Redesigning an antibody against a Bacillus DUF2513 domain-containing protein

Our target was a DUF2513 domain-containing protein from Bacillus: MKLNRDCMRDVLLTVEEEVGFKDRVSIQTLHTFSRLKEYKLVDIFYCVEKLTEAGFIKGITYKGGADVSELTFEGHEFIESIRDDDVWNKTKNELGKVGGATLPIIVELATSFLKTKLGLPV

We began with this antibody Fv, its heavy and light chains each numbered sequentially: VH: QVQLVQSGAEVKKPGSSVKVSCKASGGFSYSDSISWVRQAPGQGLEYLGWIFPQIDPPKYNEKFKGRVTITADKSTSTAYMELSSLRSEDTAVYYCARWTGINFPGRPYRAYWGQGTMVTVSS VL: DVVMTQSPLSLPVTLGQPASISCRSSQSLVRRNGINYLYWFQQRPGQSPRRLIYKASNRDSGVPDRFSGSGSGTDFTLKISRVEAEDVGVYYCMQGIKAPLTFGQGTKLEIK

The predicted pose of the binder on its target:
């Protein structure tokens, strides 16, 4: 199953926008939000699993689905690198050159392009 | 283990240029940056600029107003810093520093420093 | 530029006793993500700097647990719970929120 990178970004943005502090939302409910409604549920579910694995969101997997509660501190840090359209477009363009779209490569590129835009090496 | 090895000490006259090299073992990842920091004798640390070797272009501290040039050669895993129009105030140890890692499991944040290169500017 | 101010500048300490170094920034080092972009470095005599703490409170790999960082916004502290002989050197804080990156003046730690 390949990671849909625009779906991954839209999951993060939707969790930030729509999931309140100490709230818990199923992937079926996430699917109803405007950023996510045009994706397949299986793509949303896969993105949620990978983002939970990475420690960017708090996810709970159970038989037949998953729930999401909030961005972690690490998730709040990462989302800044993908919120900016210029950074995100540069990230996607570079991903096309390397032939890979794994989450760690996306994180490497997005954070590096944001740091370059901000003029910071750290 | 990753190491940074810098070129040897240099003695320069005012108005000349110096180019310091910094060789990184193990190559560069997308998230690796090479920074250049100097330390005048008995003084603190001062940032000159930096590069992400895989992404370009370099960025500079405006204090140096085009006197500093930072480049990288990906094929040799070597970064370079050139400082032109040297003055006696540029006498310092010049360090390269490699910042690595990302906010992701298995990719820990790490910081490595070269051994330093003494540049002495005297008439 | 963001000004970083350390105190004390000279810190004589008895072996085995605690040490504390303060760092204050002229601007907040926290971003909207809640992360404080404050870093601590150690420079032993005759050596290159070594990072001890990143993002205010995270120890680098291989740094003994007697070192800890705390603080938020503009006020930060590096603590050594029990000073050992190898801790002699100069300690610097650095901000990583705004270019150019800037360091504090340094705190020289010596054994009494």
């Amino acid at each position: 199953m390949k990671l849909n990178r625009d779906c991954m970004r839209d999951v993060l943005l939707t969790v930030e926008e729509e999931v309140g502090f100490k709230d818990r939302v199923s992937i079926q409910t996430l699917h109803t939000f405007s950023r996510l409604k045009e994706y397949k549920l299986v793509d949303i579910f896969y993105c949620v699993e990978k983002l939970t694995e990475a420690g960017f969101i708090k996810g709970i997997t159970y038989k037949g689905g998953a729930d999401v509660s909030e961005l972690t501190f690490e998730g709040h840090e990462f989302i800044e690198s993908i919120r900016d359209d210029d950074v995100w477009n540069k990230t996607k363009n570079e991903l096309g050159k390397v032939g890979g779209a794994t989450l760690p490569i996306i994180v490497e590129l997005a954070t590096s392009f944001l740091k370059t835009k901000l003029g910071l090496p750290v | 283990q990753v190491q940074l090895v810098q070129s040897g000490a240099e003695v320069k006259k005012p108005g000349s240029s110096v180019k310091v090299s910094c060789k990184a073992s193990g190559g560069f990842s997308y998230s690796d940056s090479i920074s250049w920091v100097r330390q005048a004798p008995g003084q603190g640390l001062e940032y000159l600029g930096w590069i992400f070797p895989q992404i370009d272009p370099p960025k500079y501290n405006e204090k140096f107003k085009g006197r500093v040039t930072i480049t990288a050669d990906k094929s040799t895993s070597t970064a370079y810093m050139e400082l032109s129009s040297l003055r006696s105030e540029d006498t310092a140890v010049y360090y390269c520093a490699r910042w690595t890692g990302i906010n992701f499991p298995g990719r820990p944040y790490r910081a490595y420093w070269g051994q330093g290169t003494m540049v002495t500017v005297s008439s | 530029d963001v000004v970083m101010t350390q105190s004390p500048l000279s810190l004589p300490v008895t072996l085995g006793q605690p040490a504390s170094i303060s760092c204050r920034s002229s601007q907040s080092l926290v971003r909207r993500n809640g992360i404080n972009y404050l870093y601590w470095f150690q420079q032993r005599p005759g050596q290159s700097p070594r990072r001890l703490i990143y993002k205010a409170s995270n120890r680098d790999s291989g740094v003994p647990d007697r070192f800890s960082g705390s603080g938020s916004g503009t006020d930060f502290t590096l603590k050594i719970s029990r000073v050992e002989a190898e801790d002699v050197g100069v300690y610097y804080c650095m901000q990583g929120i705004k270019a150019p990156l800037t360091f504090g003046q340094g705190t020289k730690l010596e054994i009494k």

All structures and effects on binding were computed rather than measured.

The first step made three replacements: heavy G101L, N103K and P105K. Against the running best, then the starting antibody, they won on predicted binding by a wide margin. Heavy G101, in CDR-H3, had made no lasting contact, whereas leucine reached target T111, S112, K115, P121 and V122, plausibly filling empty space. Heavy P105 had rested on target A54; lysine also met E53 and G55, and its backbone hydrogen-bonded to that of A54. Heavy K103, meanwhile, gave up the asparagine's hydrogen bonds to target E74 and E77. No single replacement could take the credit, and all three were carried forward.

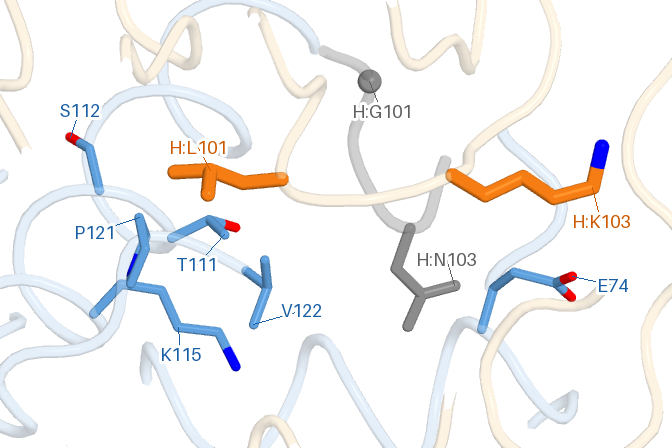
Heavy G101L and N103K, with old side chains in gray, new ones in orange, and target E74, T111, S112, K115, P121 and V122 in blue. Each close-up shows one of several predicted models, with close polar atoms joined by dashes; only those that persist from model to model count as bonds in the text.

Next came heavy P58K and K105R with light I35N. The predicted outcome, compared with the running best, was a large loss. Heavy R105 only grazed target G55, without the lysine's backbone hydrogen bond to A54. In CDR-L1, light I35 had lain against target F73 and E77; asparagine offered a hydrogen bond to E77 instead, perhaps poor compensation for leaving an aromatic ring. Heavy position 58 had no stable contact either way.

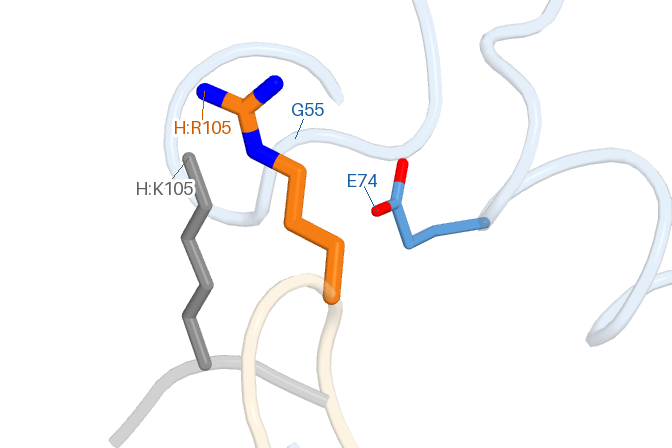
Heavy K105R near target G55 and E74, with the old binder laid onto the new pose.

The third step tried heavy D56G and P58T in CDR-H2. Predicted affinity increased over the running best. Heavy D56 had hydrogen-bonded to target T116, and neither new residue held a contact of its own. However, heavy P57 now settled against target T116, and heavy K59 against target G119. Adding a glycine and removing a proline may have let the loop fit better. This pair was kept in the new running best.

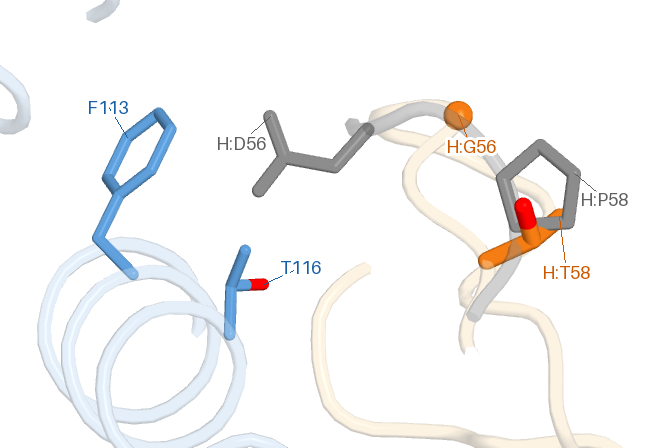
Heavy D56G and P58T with target F113 and T116.

Then came heavy F52N and L101D. Against the running best, the pair lost heavily on modelled binding. The ring of heavy F52, in CDR-H2, had covered target K115, T116 and P121, while asparagine merely brushed S112. Aspartate at heavy 101 kept only target V122 from the leucine's broad patch. Burying polar groups without partners is costly, so this surface probably preferred the larger, nonpolar side chains.

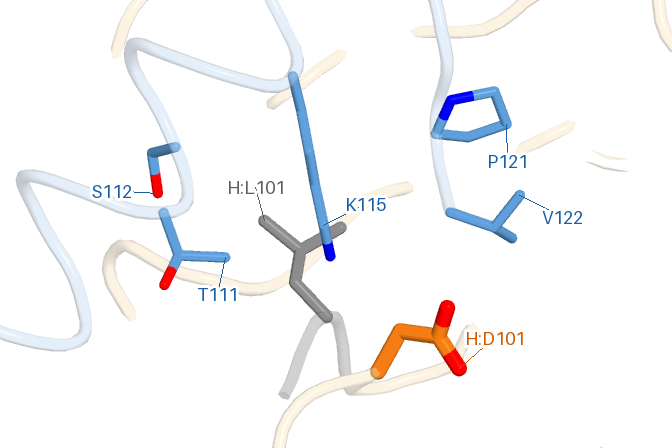
Heavy L101D with target T111, S112, K115, P121 and V122.

The fifth step combined light Y37K in CDR-L1 with light L101T in CDR-L3. The computed result, relative to the running best, was a loss. Lysine turned the tyrosine's hydrogen bond with target E77 into a salt bridge, but also put positive charge near target K115. Light L101 had nestled against target P121 and V122, whereas threonine only skimmed L120 and P121. Repulsion, poorer packing or both may have outweighed the salt bridge.

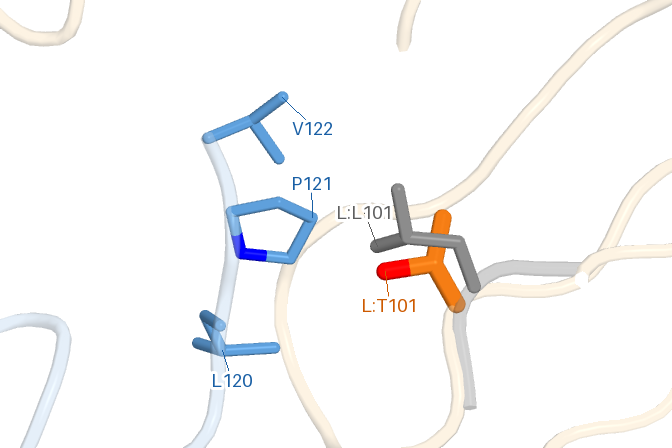
Light L101T beside target L120, P121 and V122.

Heavy I102Q followed, together with light R32K and G96H. Expected affinity fell far below that of the running best. The variant could not be placed reliably on the target, so only the old contacts offered clues. Heavy I102 had sat among target F78, V107 and T111, a largely nonpolar spot that might not suit glutamine. Light G96 had been just within reach of target L120 and V122, possibly leaving little room for histidine. Light R32 had been near target R83, and lysine retained that positive charge.

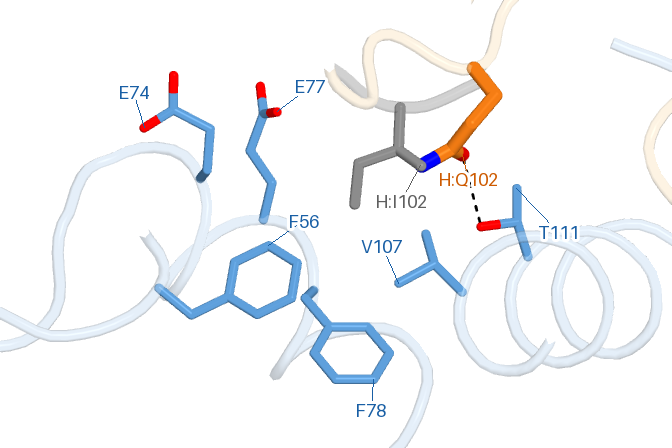
Heavy I102Q with target F56, E74, E77, F78, V107 and T111.

The seventh step paired heavy S31A with light Y37E. Against the running best, it was predicted to tie. Alanine leaned on target E108 from CDR-H1, just as serine had. Light E37 lost the tyrosine's hydrogen bond to target E77 and made faint contact with K115, whose opposite charge may have compensated. The running best stayed unchanged.

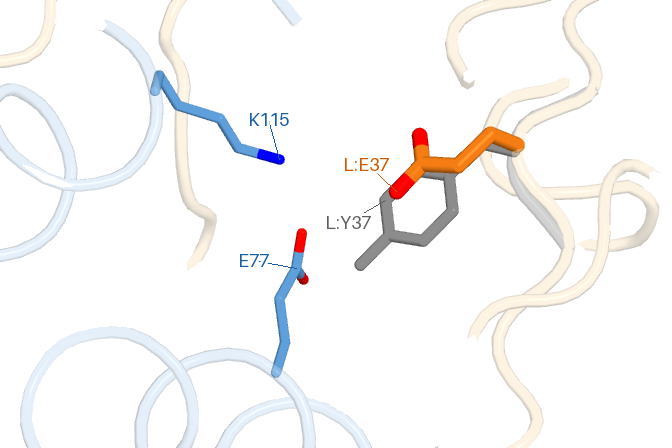
Light Y37E with target E77 and K115.

After that came heavy S31H and K59S with light L101W. The modelled outcome, set beside the running best, was a large loss, and no dependable bound structure emerged. Heavy S31 had touched target E108, heavy K59 had touched target G119, and light L101 had met target P121 and V122. Histidine or tryptophan may have been too bulky, though the contacts could not settle this.

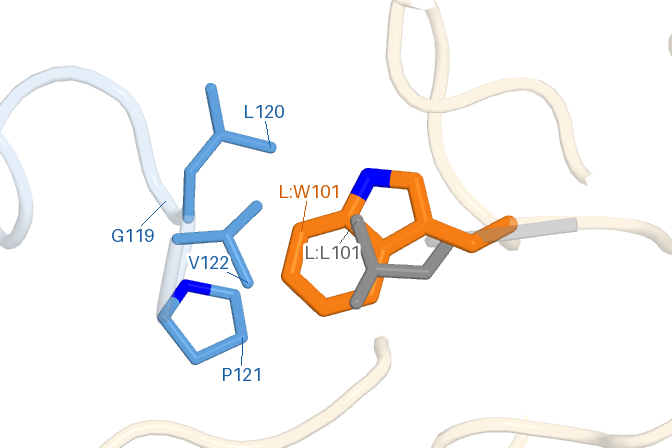
Light L101W near target G119, L120, P121 and V122, with the variant laid onto the earlier design's pose.

The ninth step brought heavy Y30L, S33Q and F104I. Computed affinity dropped sharply from the running best. In CDR-H1, heavy Y30 had spanned target I105, E108 and L109, but leucine reached only L109. Glutamine lost the hydrogen bond from heavy S33 to the backbone of target P121. Isoleucine at heavy 104 kept target P104 and V107 and added A54, but let go of F56 and E108. Heavy W50 also lost its hydrogen bond to the backbone of target G119, suggesting that the disturbance spread beyond the replaced residues.

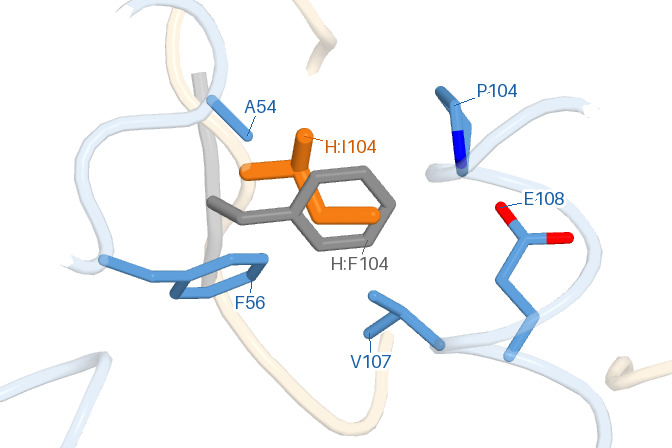
Heavy F104I with target A54, F56, P104, V107 and E108.

Heavy S31M and R107W were tried next. Against the running best, they lost on predicted binding by a long way. Methionine preserved the serine's contact with target E108. Heavy R107, in CDR-H3, had rested on target P104 and formed a salt bridge with E108, whereas tryptophan scarcely reached either. Losing the charge pair was a plausible cause, although methionine's bulk could have contributed.

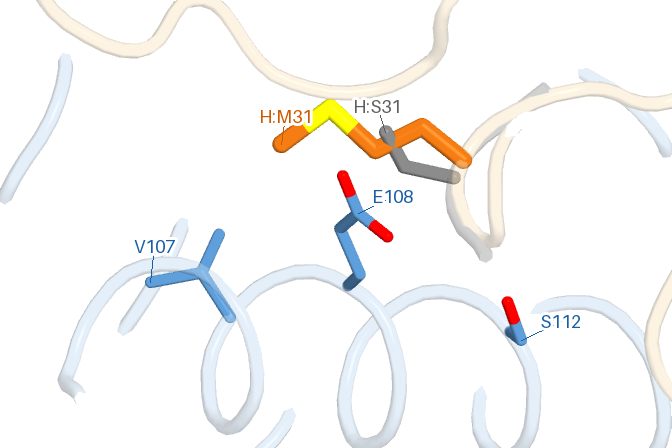
Heavy S31M beside target V107, E108 and S112.

The eleventh step made heavy Y30F and S31Y with light I97W. The expected outcome, with the running best as reference, was a large loss. The variant's position on the target was uncertain. Phenylalanine removed only a hydroxyl from the ring that had lain along target I105, E108 and L109. The other replacements added large rings, where heavy S31 had met target E108 and where light I97 had brushed target L120, so crowding was one possibility.

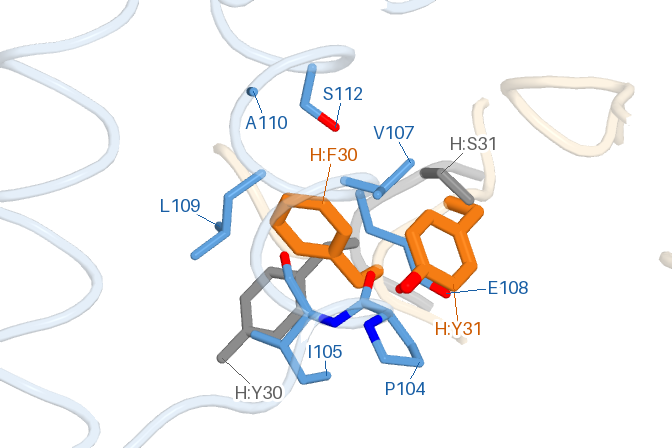
Heavy Y30F and S31Y near target I105, E108, L109 and S112, with the variant laid onto the earlier design's pose.

Light Y39L and K55T came next. Modelled affinity decreased steeply from the running best, and there was no trustworthy complex to inspect. Light Y39 had contacted target V122, while light K55, in CDR-L2, had lain against target F73 and formed a salt bridge with E77. Threonine could supply neither that reach nor that charge, which may explain part of the loss.

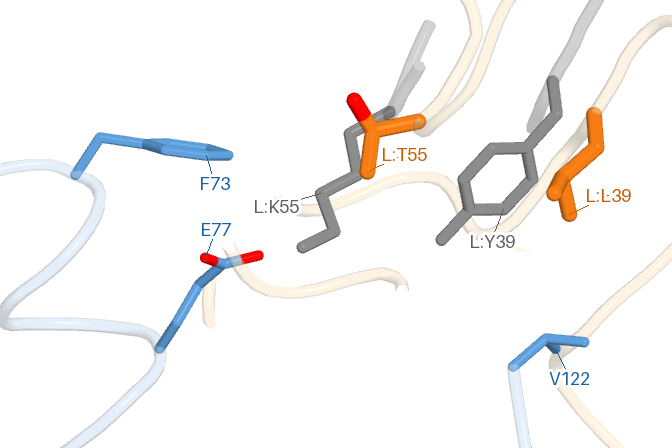
Light K55T and Y39L with target F73, E77 and V122.

The thirteenth step joined heavy S33T to light Y37T. Against the running best, the pair was predicted to lose. Heavy T33 kept the serine's hydrogen bond to the backbone of target P121, yet heavy F52 slipped off that proline and heavy L101 off target S112, perhaps because of the added methyl group. Light T37 lost the bond to target E77. That bond had also vanished in the tie involving light Y37E, so its absence alone was a doubtful explanation.

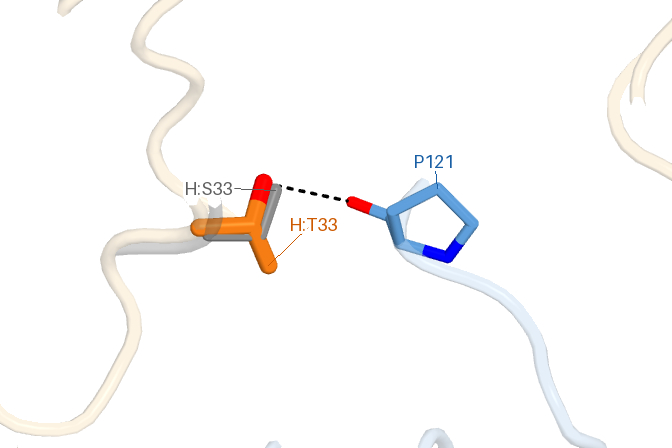
Heavy S33T beside target P121.

The fourteenth step made heavy S33L, K103H and R107V. Predicted affinity sank well below the running best, and the binding arrangement was left unresolved. Leucine lacked the hydroxyl that heavy S33 had offered target P121, and valine could not reproduce the salt bridge from heavy R107 to target E108; either might have mattered. Heavy K103 had made only glancing contact with target F56 and E74.

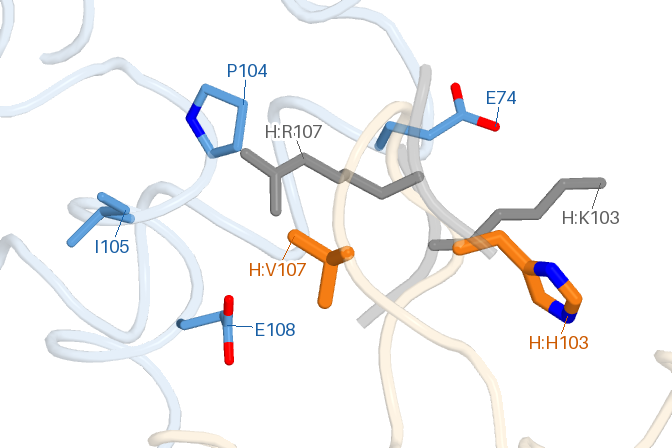
Heavy R107V and K103H with target E74, P104, I105 and E108.

The overall best was therefore the design from the third step, carrying heavy D56G, P58T, G101L, N103K and P105K with an unchanged light chain. Its interface was modelled with confidence, and it was predicted to bind far better than the starting antibody.

Its sequence was: VH: QVQLVQSGAEVKKPGSSVKVSCKASGGFSYSDSISWVRQAPGQGLEYLGWIFPQIGPTKYNEKFKGRVTITADKSTSTAYMELSSLRSEDTAVYYCARWTLIKFKGRPYRAYWGQGTMVTVSS VL: DVVMTQSPLSLPVTLGQPASISCRSSQSLVRRNGINYLYWFQQRPGQSPRRLIYKASNRDSGVPDRFSGSGSGTDFTLKISRVEAEDVGVYYCMQGIKAPLTFGQGTKLEIK

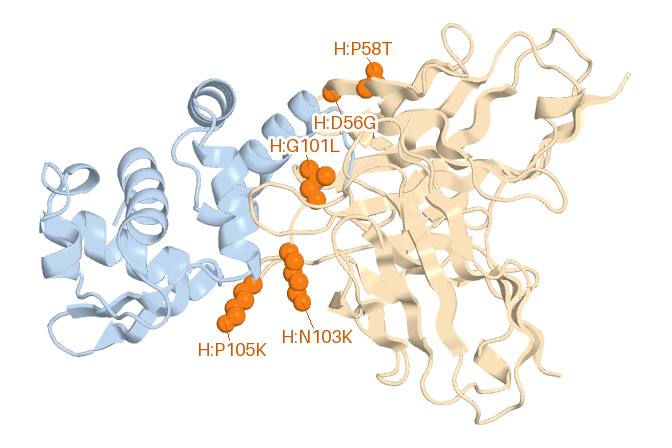
The whole final complex, with the target in pale blue, the binder in pale orange and side chains that differ from the start as orange spheres.

So what did this target want? Because replacements came in groups, each preference was an inference. The predictions favored nonpolar cover around target P121 and V122, from leucines at heavy 101 and light 101 and aromatic rings such as heavy W50 and F52, with a small serine at heavy 33 bonding to the target's backbone. Around target P104 to T111, they favored heavy Y30, I102 and F104, a small residue at heavy 31, and heavy R107 paired with target E108. They also favored light I35 and K55 against target F73 and E77, heavy K105 with its backbone bond to target A54, and glycine and threonine at heavy 56 and 58.

The predictions went against combinations that put polar residues on the nonpolar patches, enlarged heavy 31 or 33, or removed the positive partners of target E77 and E108. A new hydrogen bond or salt bridge was not enough to improve predicted binding when nonpolar contact was lost along the way.